The target is a YheU family protein from a Gammaproteobacteria bacterium.

Target sequence: MAEFVIVPYSKLSDCARKELIEEFITRDSCVWDGTLDEKREQILHALRTEQAVITFNTKSETADIRLTEQIKNFHNFNLSHD

Starting antibody Fv, numbered sequentially along each chain: VH: QVQLVQSGAEVKKPGSSVKVSCKASGGNLSYKVISWVRQAPGQGLEWMGWIIHIFGIPNYAQKFQGRVIITADESSNTAYMELNSLKSEDTAVYYCAKRLNENYDPDDYNNAVYLEIWGQGTMVTVSS VL: DIVLTQTPLSLPVSLGDQASISCRSSQSVDDSDGDNSLHWYLQKPGQSPKLLIYKISNRFSGVPDRFSGSGSGTDFTLKISRVEAEDLGVYFCSQDSYGSRLTFGAGTKLELK

Modelled complex:
């Protein structure tokens, strides 16, 4: 099972949010469909409503946006600023 | 070629705090993880924690939980480690370090955390 | 946390000797599928640590082939087939288990007799 960290969307800067989303919507693996603008809006909605979460793999140093249902069996550390 | 350049040596009194900076040059930190490791004189290496630079999300070693604050400034490509309530036992060289990991393969789950790039170290001396 | 125990803590050698350094982990650290692994660093006096061996047996770029790593489970070994003066210093093993939390062995000082 892959180890990753849940990245809380609500605690990210606007710059970090924008950088991640703009990079993600250009991936072949992006599961949202449509124009880049349509993908952006769908992903923002999913993140705000917690239908999607941001995951970070600390070993590959990669971030993903995943559907919340897809991660229910993962072990993770819920990290927050301390 | 990425280099990590740390702030200069500091002399501190017990009970005070220190904040060490670690600036990357020759590349962006972005999604990179910066680890902090210290070494007391004549002793071994001790991992303190890491931070995911772009997200500003740290993870701390249990020994340092509550005393260490690791932060990141995305715009200046700089990470920081602050250690509070200093004691003489905190006298050490403090290092920042990271992986070089330039070749991500999403199908290769055998990536491991090993520290290829080290800062030059920052000596922090705690004395009355 | 996983404890790494290095032996010996001091290893006096003559140049040209073979040297062997042991690292034992408190829990299994395996190379299979790579979620956990063991690495080796060398720190020369006045310098930052430098990576030597990653993932048990892989030499990092520029590391001479006289260095080799082996082991599995809880027992790991770094060998130097013929010690040269540039090899003197302190060797640390390290592991990256669960949540990428790092631990280090206490170090083995390789020094001249």
């Amino acid at each position: 099972m892959a180890e990753f960290v849940i990245v809380p969307y609500s605690k990210l800067s606007d710059c970090a949010r924008k950088e991640l989303i703009e990079e993600f919507i250009t991936r072949d693996s992006c599961v949202w469909d449509g124009t880049l603008d349509e993908k952006r809006e769908q992903i923002l909605h999913a993140l705000r409503t917690e239908q999607a979460v941001i995951t970070f793999n600390t070993k590959s140093e990669t971030a993903d946006i995943r559907l919340t249902e897809q991660i229910k069996n993962f072990h993770n550390f819920n990290l927050s600023h301390d | 070629q990425v280099q990590l350049v740390q702030s200069g040596a500091e002399v501190k009194k017990p009970g005070s705090s220190v904040k060490v900076s670690c600036k990357a040059s020759g590349g962006n930190l972005s999604y990179k993880v910066i680890s902090w490791v210290r070494q007391a004189p004549g002793q071994g290496l001790e991992w303190m924690g890491w931070i995911i630079h772009i997200f500003g999300i740290p993870n701390y070693a249990q020994k340092f939980q509550g005393r260490v604050i690791i932060t990141a400034d995305e715009s200046s490509n700089t990470a920081y480690m602050e250690l509070n309530s200093l004691k003489s036992e905190d006298t050490a060289v403090y290092y920042c370090a990271k992986r070089l990991n330039e070749n991500y393969d999403p199908d290769d789950y055998n990536n491991a955390v090993y520290l290829e790039i080290w800062g030059q170290g920052t000596m922090v001396t705690v004395s009355s | 946390d996983i404890v790494l125990t290095q032996t010996p803590l001091s290893l006096p050698v003559s140049l040209g000797d073979q040297a062997s350094i042991s690292c034992r982990s408190s829990q299994s650290v395996d190379d299979s599928d790579g979620d956990n692994s063991l690495h080796w660093y060398l720190q020369k006096p006045g310098q930052s640590p430098k990576l030597l061996i990653y993932k048990i047996s892989n030499r990092f770029s520029g590391v001479p082939d006289r260095f080799s790593g082996s082991g599995s489970g809880t027992d790991f070994t770094l060998k130097i087939s013929r010690v040269e003066a540039e090899d003197l210093g302190v060797y640390f093993c390290s592991q990256d288990s669960y949540g990428s939390r790092l631990t280090f062995g206490a170090g083995t000082k390789l020094e001249l007799k």

Every structure and binding effect described here is predicted by computation rather than measured.

## Candidate 1

We begin with heavy-chain Y31->K, V33->A and P58->L, plus light-chain D96->G. Y31 rests against target L20, F56 and A63, V33 against F56 and E61, and P58 against H81, while D96 forms a salt bridge with K59. The calculation strongly disfavors this candidate and cannot place it reliably. Losing both hydrophobic cover and a charge pair may explain why.

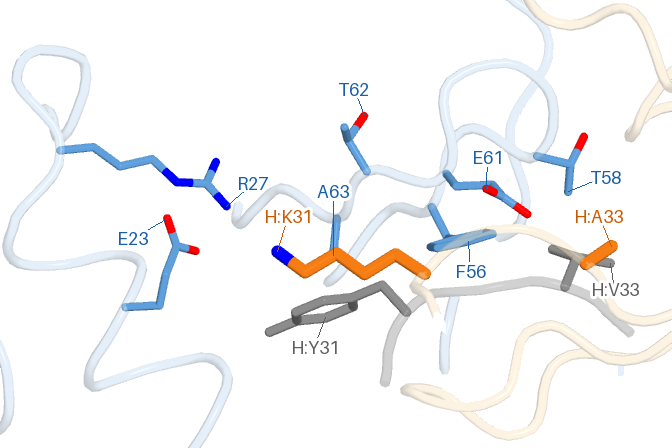
Heavy-chain Y31->K and V33->A, overlaid on the earlier pose near target F56, E61 and A63, with old side chains gray, new ones orange and target residues blue. Dashes in these pictures mark polar contacts in a single prediction; the text follows the consensus of the predictions, so the two can differ.

## Candidate 2

Back on the starting design, heavy-chain Y31->I and P58->K join light-chain N36->R and Y98->R. The light-chain residues only graze target K59 and E3, respectively. This set is heavily disfavored, with no dependable pose. Isoleucine may not replace Y31's broad ring, though the added positive charges could also matter.

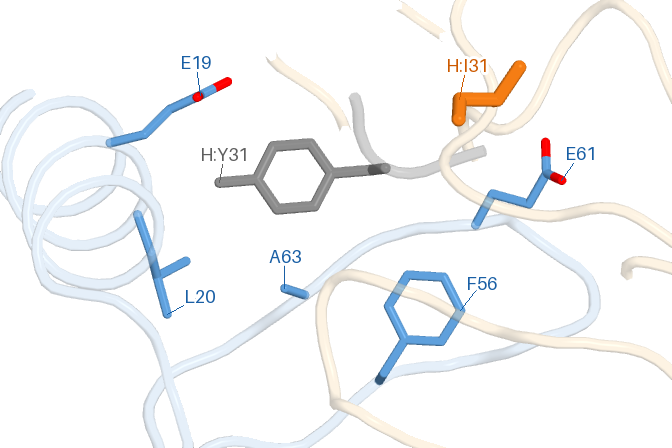
Heavy-chain Y31->I, overlaid on the earlier pose near target L20, F56 and A63.

## Candidate 3

Next come heavy-chain F55->S and light-chain G34->R. F55, in CDR-H2, sits against target V7, L12 and A63, while G34 has no lasting contact. The pair is strongly disfavored, and its placement is uncertain. A small, polar serine would plausibly leave that hydrophobic patch unfilled.

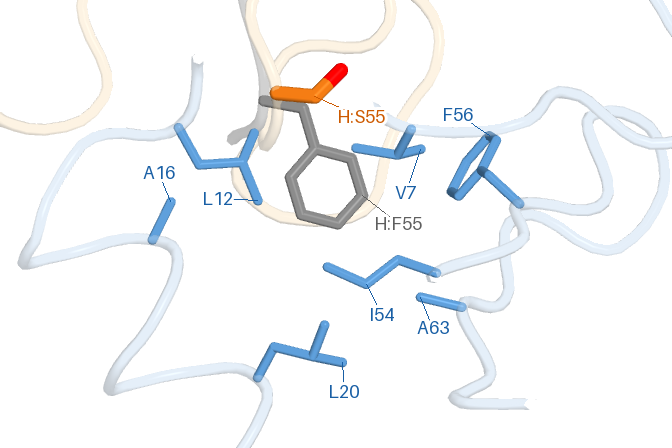
Heavy-chain F55->S, overlaid on the earlier pose near target V7, L12 and A63.

## Candidate 4

Consider heavy-chain V33->P and I54->F. V33 hydrogen-bonds to target E61 through its backbone, and I54 leans on helical A16 and E19. The calculation disfavors them by a wide margin, finding no convincing pose. Proline lacks a backbone NH to donate, and phenylalanine may crowd the helix.

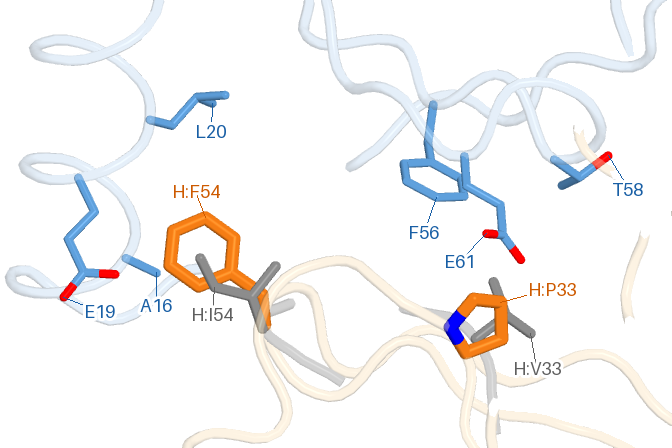
Heavy-chain V33->P and I54->F near target A16, E19, F56 and E61.

## Candidate 5

Here heavy-chain F55->Y and Y104->F accompany light-chain G34->A and S100->D. F55 occupies its hydrophobic patch, Y104 touches target S60 and T62, and S100 hydrogen-bonds to T58. The combination is strongly disfavored and yields no trustworthy complex. Burying a hydroxyl at position 55 is one possible cost among several.

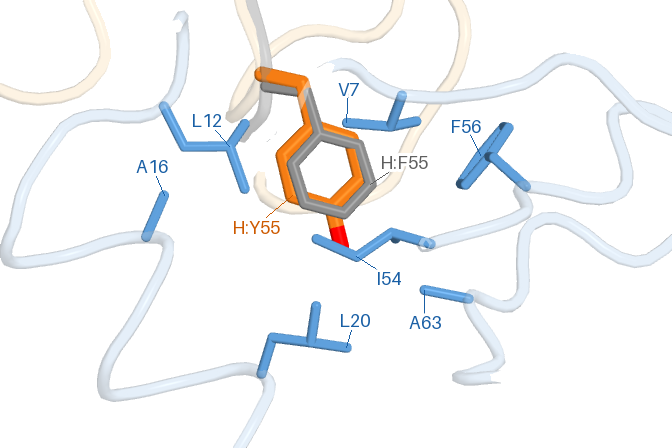
Heavy-chain F55->Y near target V7, L12 and A63.

## Candidate 6

Heavy-chain F55->L now pairs with light-chain S100->D, altering the same patch and the same T58 partner. The calculation comes down heavily against it, and the pose is unresolved. Leucine is hydrophobic but may be too small to stand in for the ring.

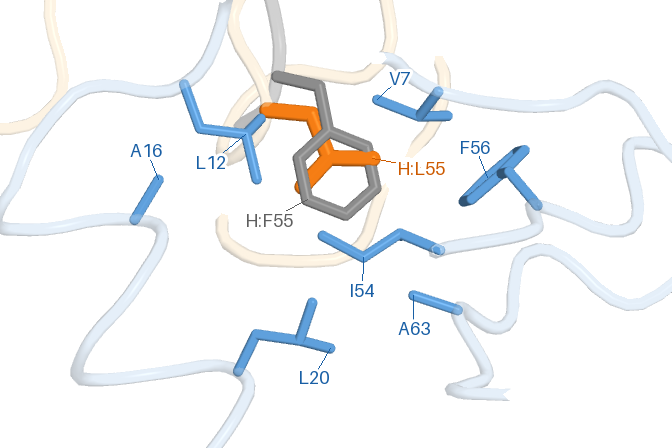
Heavy-chain F55->L near target V7, L12, L20 and A63.

## Candidate 7

This time light-chain S100->D comes with heavy-chain S30->Y, at a CDR-H1 serine that hydrogen-bonds to target E19. The candidate is plainly disfavored. Y30 keeps that bond and lies against E19, but D100 only brushes T58. The lost T58 bond may be the cost, although a pose survives, suggesting that D100 alone does not explain the earlier unresolved complexes.

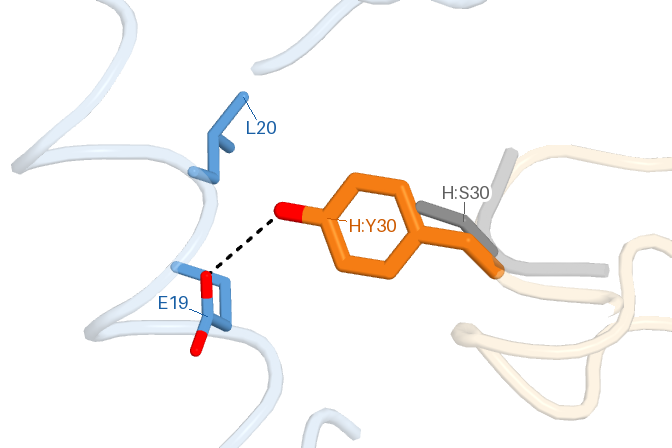
Heavy-chain S30->Y near target E19 and L20.

## Candidate 8

Take heavy-chain V33->Y and N101->R. V33 fits against target F56 and E61, which N101 also skims. These substitutions are strongly disfavored, with no reliable placement. Tyrosine may be too bulky for the valine's space.

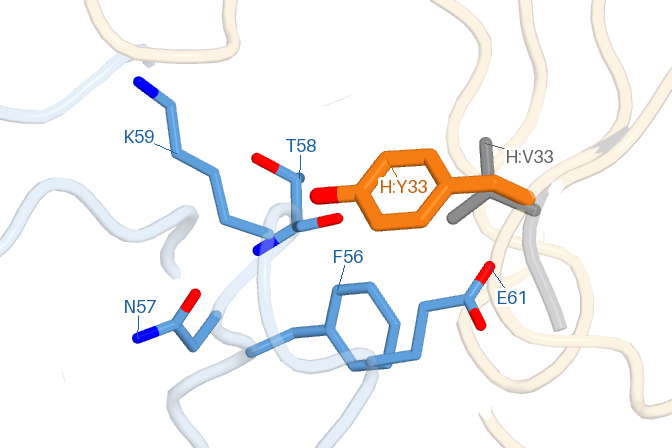
Heavy-chain V33->Y, overlaid on the earlier pose near target F56, T58 and E61.

## Candidate 9

Now we have heavy-chain S30->R and light-chain G99->Y. S30 bonds to target E19, and G99, in CDR-L3, offers only a backbone hydrogen bond to E3. The calculation clearly favors the pair, which becomes the best design so far.

R30 lies along E19, a suitable neighbor for a positive charge. Y99 keeps the backbone bond, rests on target E3 and F77, and hydrogen-bonds to H75. The ring probably helps by covering surface glycine cannot reach, though neither substitution is tested alone.

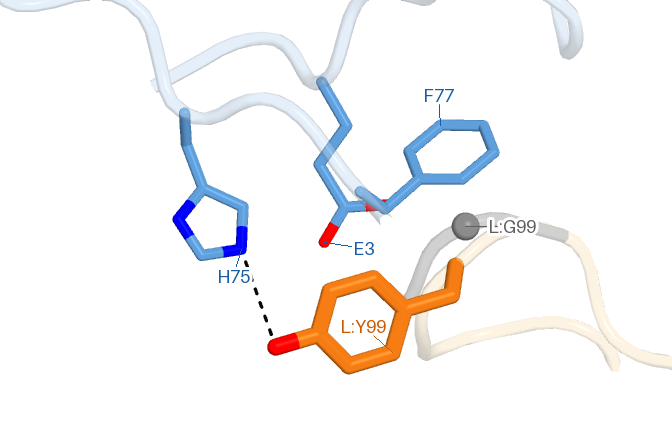
Light-chain G99->Y near target E3, H75 and F77.

## Candidate 10

To that design we add heavy-chain Y104->F and P106->N, with light-chain D96->N and S100->T. In the current model, Y104 hydrogen-bonds to target R27 and the A63 backbone, P106 touches R27, D96 has a backbone bond to K59, and S100 bonds to T58.

The result is heavily disfavored. F104, N106 and N96 have no persistent contacts, and T100 scarcely reaches T58. Even conservative substitutions seem able to dismantle a polar network.

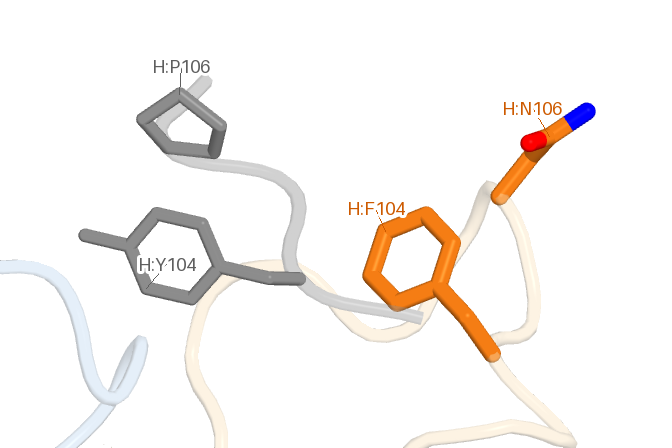
Heavy-chain Y104->F and P106->N, with the old binder overlaid on the new pose and no target residue near enough to draw.

## Candidate 11

We turn to heavy-chain I54->V and R99->Y, plus light-chain R101->K. I54 touches target A16, R99 bonds to the K59 backbone and lies against E61, and R101 grazes D82. The calculation strongly disfavors them. The pose moves, V54 and Y99 retain only faint contact, and K101 has none that lasts. Heavy-chain position 99 may need a flexible, positive hydrogen-bond donor.

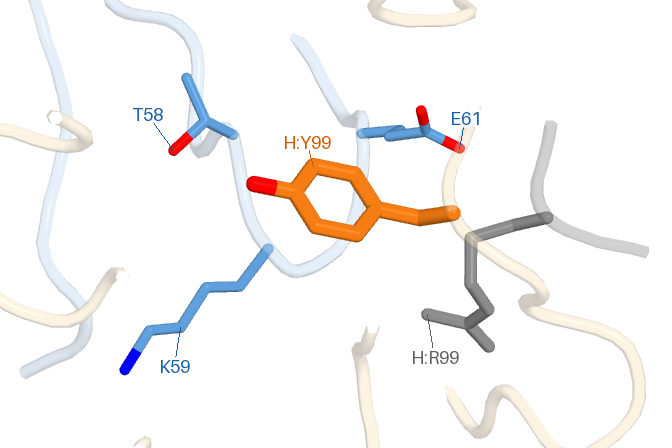
Heavy-chain R99->Y near target T58, K59 and E61.

## Candidate 12

These substitutions are all heavy-chain: N59->F, N101->R, D108->N and N111->Q. N59 lightly touches target F77 and L79, and the others skirt the K59 to E61 stretch. Together they are disfavored by a large margin. F59 settles against F77 and L79, and Q111 against K59 and S60, but heavy-chain Y31, W50 and I52 lose hydrophobic contacts. The new contacts may come at the expense of more useful ones.

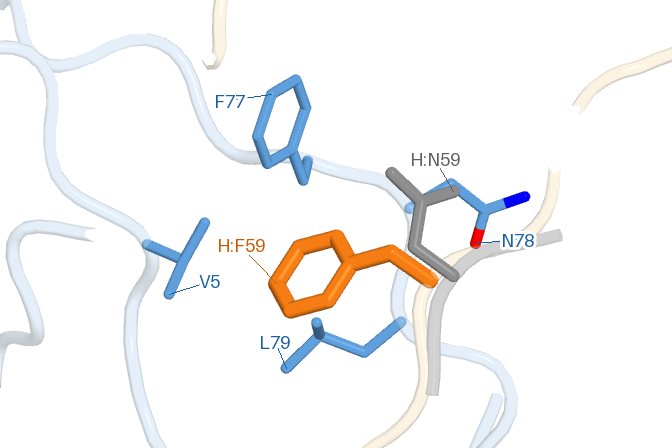
Heavy-chain N59->F near target F77 and L79.

## Candidate 13

Next are heavy-chain I52->F and light-chain S32->M. I52 nestles against target V5 and F56, and S32 hydrogen-bonds to the M1 backbone. Strongly disfavored by the calculation, this candidate has no credible pose. The ring may overfill its site, and methionine lacks serine's hydroxyl.

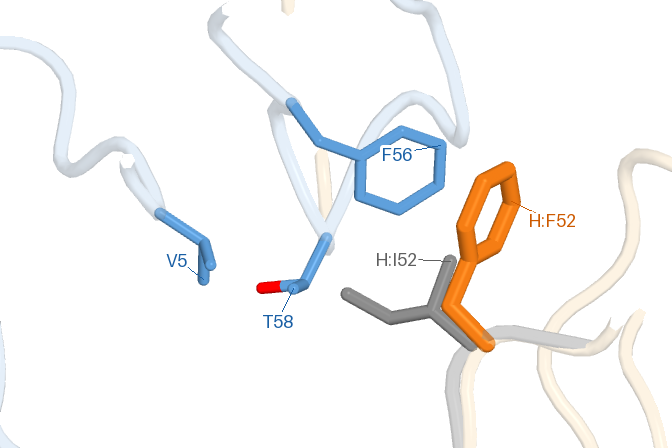
Heavy-chain I52->F, overlaid on the earlier pose near target V5, F56 and T58.

## Candidate 14

Heavy-chain R99->K arrives with light-chain D31->G, S32->Y and D33->H in CDR-L1. R99 bonds to the target's K59 backbone, D31 brushes K59, and S32 and D33 bond to the M1 backbone. The calculation strongly favors this set, making it the best design so far.

K99 preserves its bond, and G31 makes no stable contact. Y32 lies against target E3 and H75, while H33 keeps the M1 bond and covers M1 and A2. Broader coverage of the target's N-terminus is a plausible reason, but the credit belongs to the group.

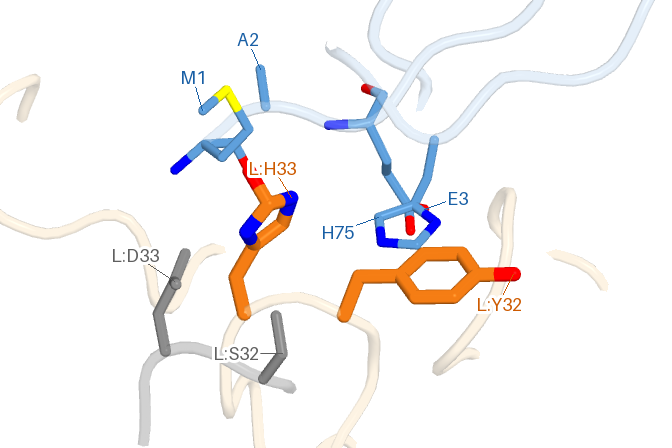
Light-chain S32->Y and D33->H near target M1, A2, E3 and H75.

## Candidate 15

From there, we try light-chain S97->N and Y99->N. S97 has a backbone bond to target K59, and Y99 now spans E3, F4, V5, N76 and F77. The pair is heavily disfavored. N97 only skims E3 and K59, and N99 contacts just N78. Asparagine probably cannot replace the tyrosine's broad face.

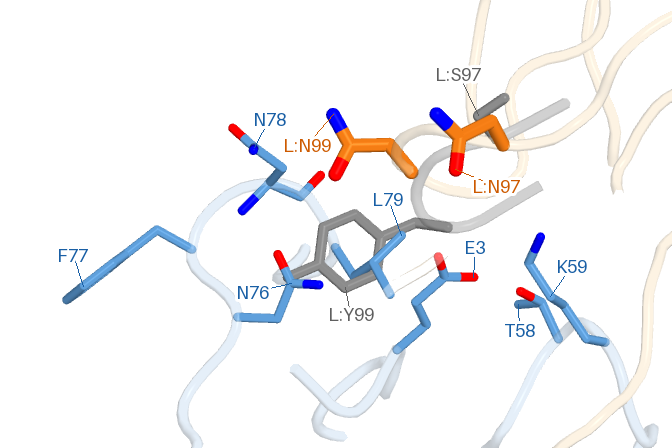
Light-chain S97->N and Y99->N near target E3, K59, F77 and N78.

## Candidate 16

Consider heavy-chain F55->L, I57->L and A112->V. F55 reaches target V7, L12, L20 and A63, I57 meets P8, L12 and L79, and A112 has no regular partner. The calculation strongly disfavors the combination. L55 gains F56 but loses L20 and A63, L57 touches V7 and L79, and V112 grazes K59. As before, leucine may underfill the phenylalanine's site.

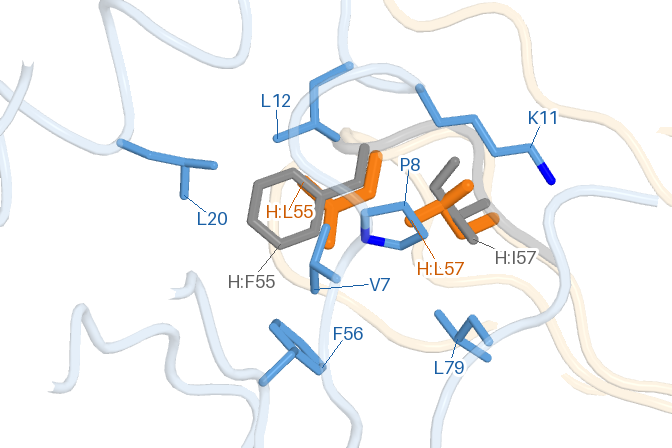
Heavy-chain F55->L and I57->L near target V7, P8, L12, L20 and L79.

## Candidate 17

Here heavy-chain I57->L joins heavy-chain E116->G and light-chain H33->D. I57 contacts target P8, L12 and L79, E116 has no sustained contact, and H33 covers M1 and A2. This candidate is clearly favored and becomes the best design so far.

L57 retains P8 and L79, and G116 stays off the target. The restored D33 forms a salt bridge with K59, and both it and light-chain Y32 bond backbone to backbone with M1. That charge pair may explain the gain. Since L57 is tolerated here, it probably does not account for the previous loss.

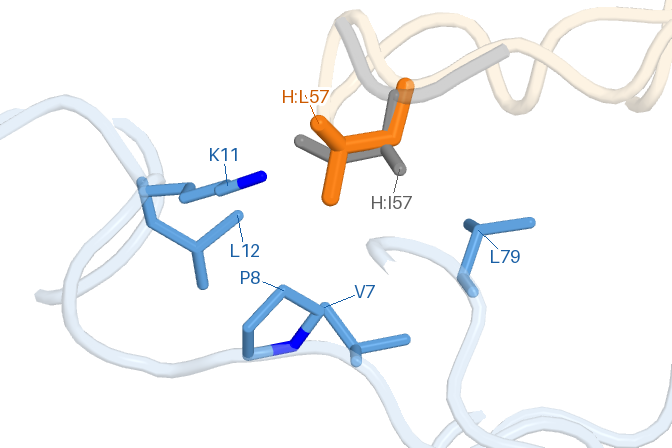
Heavy-chain I57->L near target P8, L12 and L79.

## What the predictions favor

Candidate 17 is the best overall, with a confidently modelled interface, and the calculation strongly favors it over the start. It carries heavy-chain S30->R, I57->L, R99->K and E116->G, and light-chain D31->G, S32->Y and G99->Y.

Final sequence: VH: QVQLVQSGAEVKKPGSSVKVSCKASGGNLRYKVISWVRQAPGQGLEWMGWIIHIFGLPNYAQKFQGRVIITADESSNTAYMELNSLKSEDTAVYYCAKKLNENYDPDDYNNAVYLGIWGQGTMVTVSS VL: DIVLTQTPLSLPVSLGDQASISCRSSQSVDGYDGDNSLHWYLQKPGQSPKLLIYKISNRFSGVPDRFSGSGSGTDFTLKISRVEAEDLGVYFCSQDSYYSRLTFGAGTKLELK

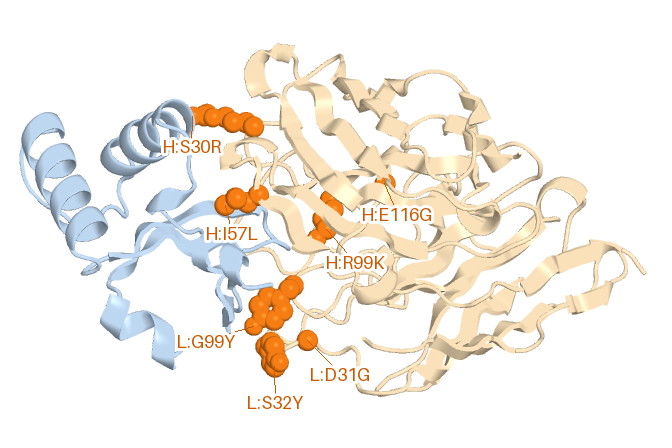
The whole final complex, with the target pale blue, the binder pale orange and side chains that differ from the start as orange spheres.

The predictions favor a hydrophobic center. Heavy-chain Y31 and F55 set aromatic rings against target L20, F56 and A63, with F55 extending to V7 and L12. Around them, the favored designs keep aliphatic heavy-chain V33, I52 and I54, and either isoleucine or leucine at 57. On the light chain, tyrosines at 32 and 99 suit the surface around target E3, H75 and F77.

At the edges, the predictions favor complementary charges: heavy-chain R30 with target E19, heavy-chain K32 with E61, and light-chain D33 with K59. The target's loop at T58 and K59 also takes hydrogen bonds from heavy-chain K99 and light-chain S97 and S100.

They argue against replacing heavy-chain Y31 or F55, crowding heavy-chain positions 33, 52 and 54 with rings, or removing the hydroxyl of heavy-chain Y104. Swapping out light-chain Y99 or S100 also looks unwise. Because these substitutions all come in groups, each warning remains an inference.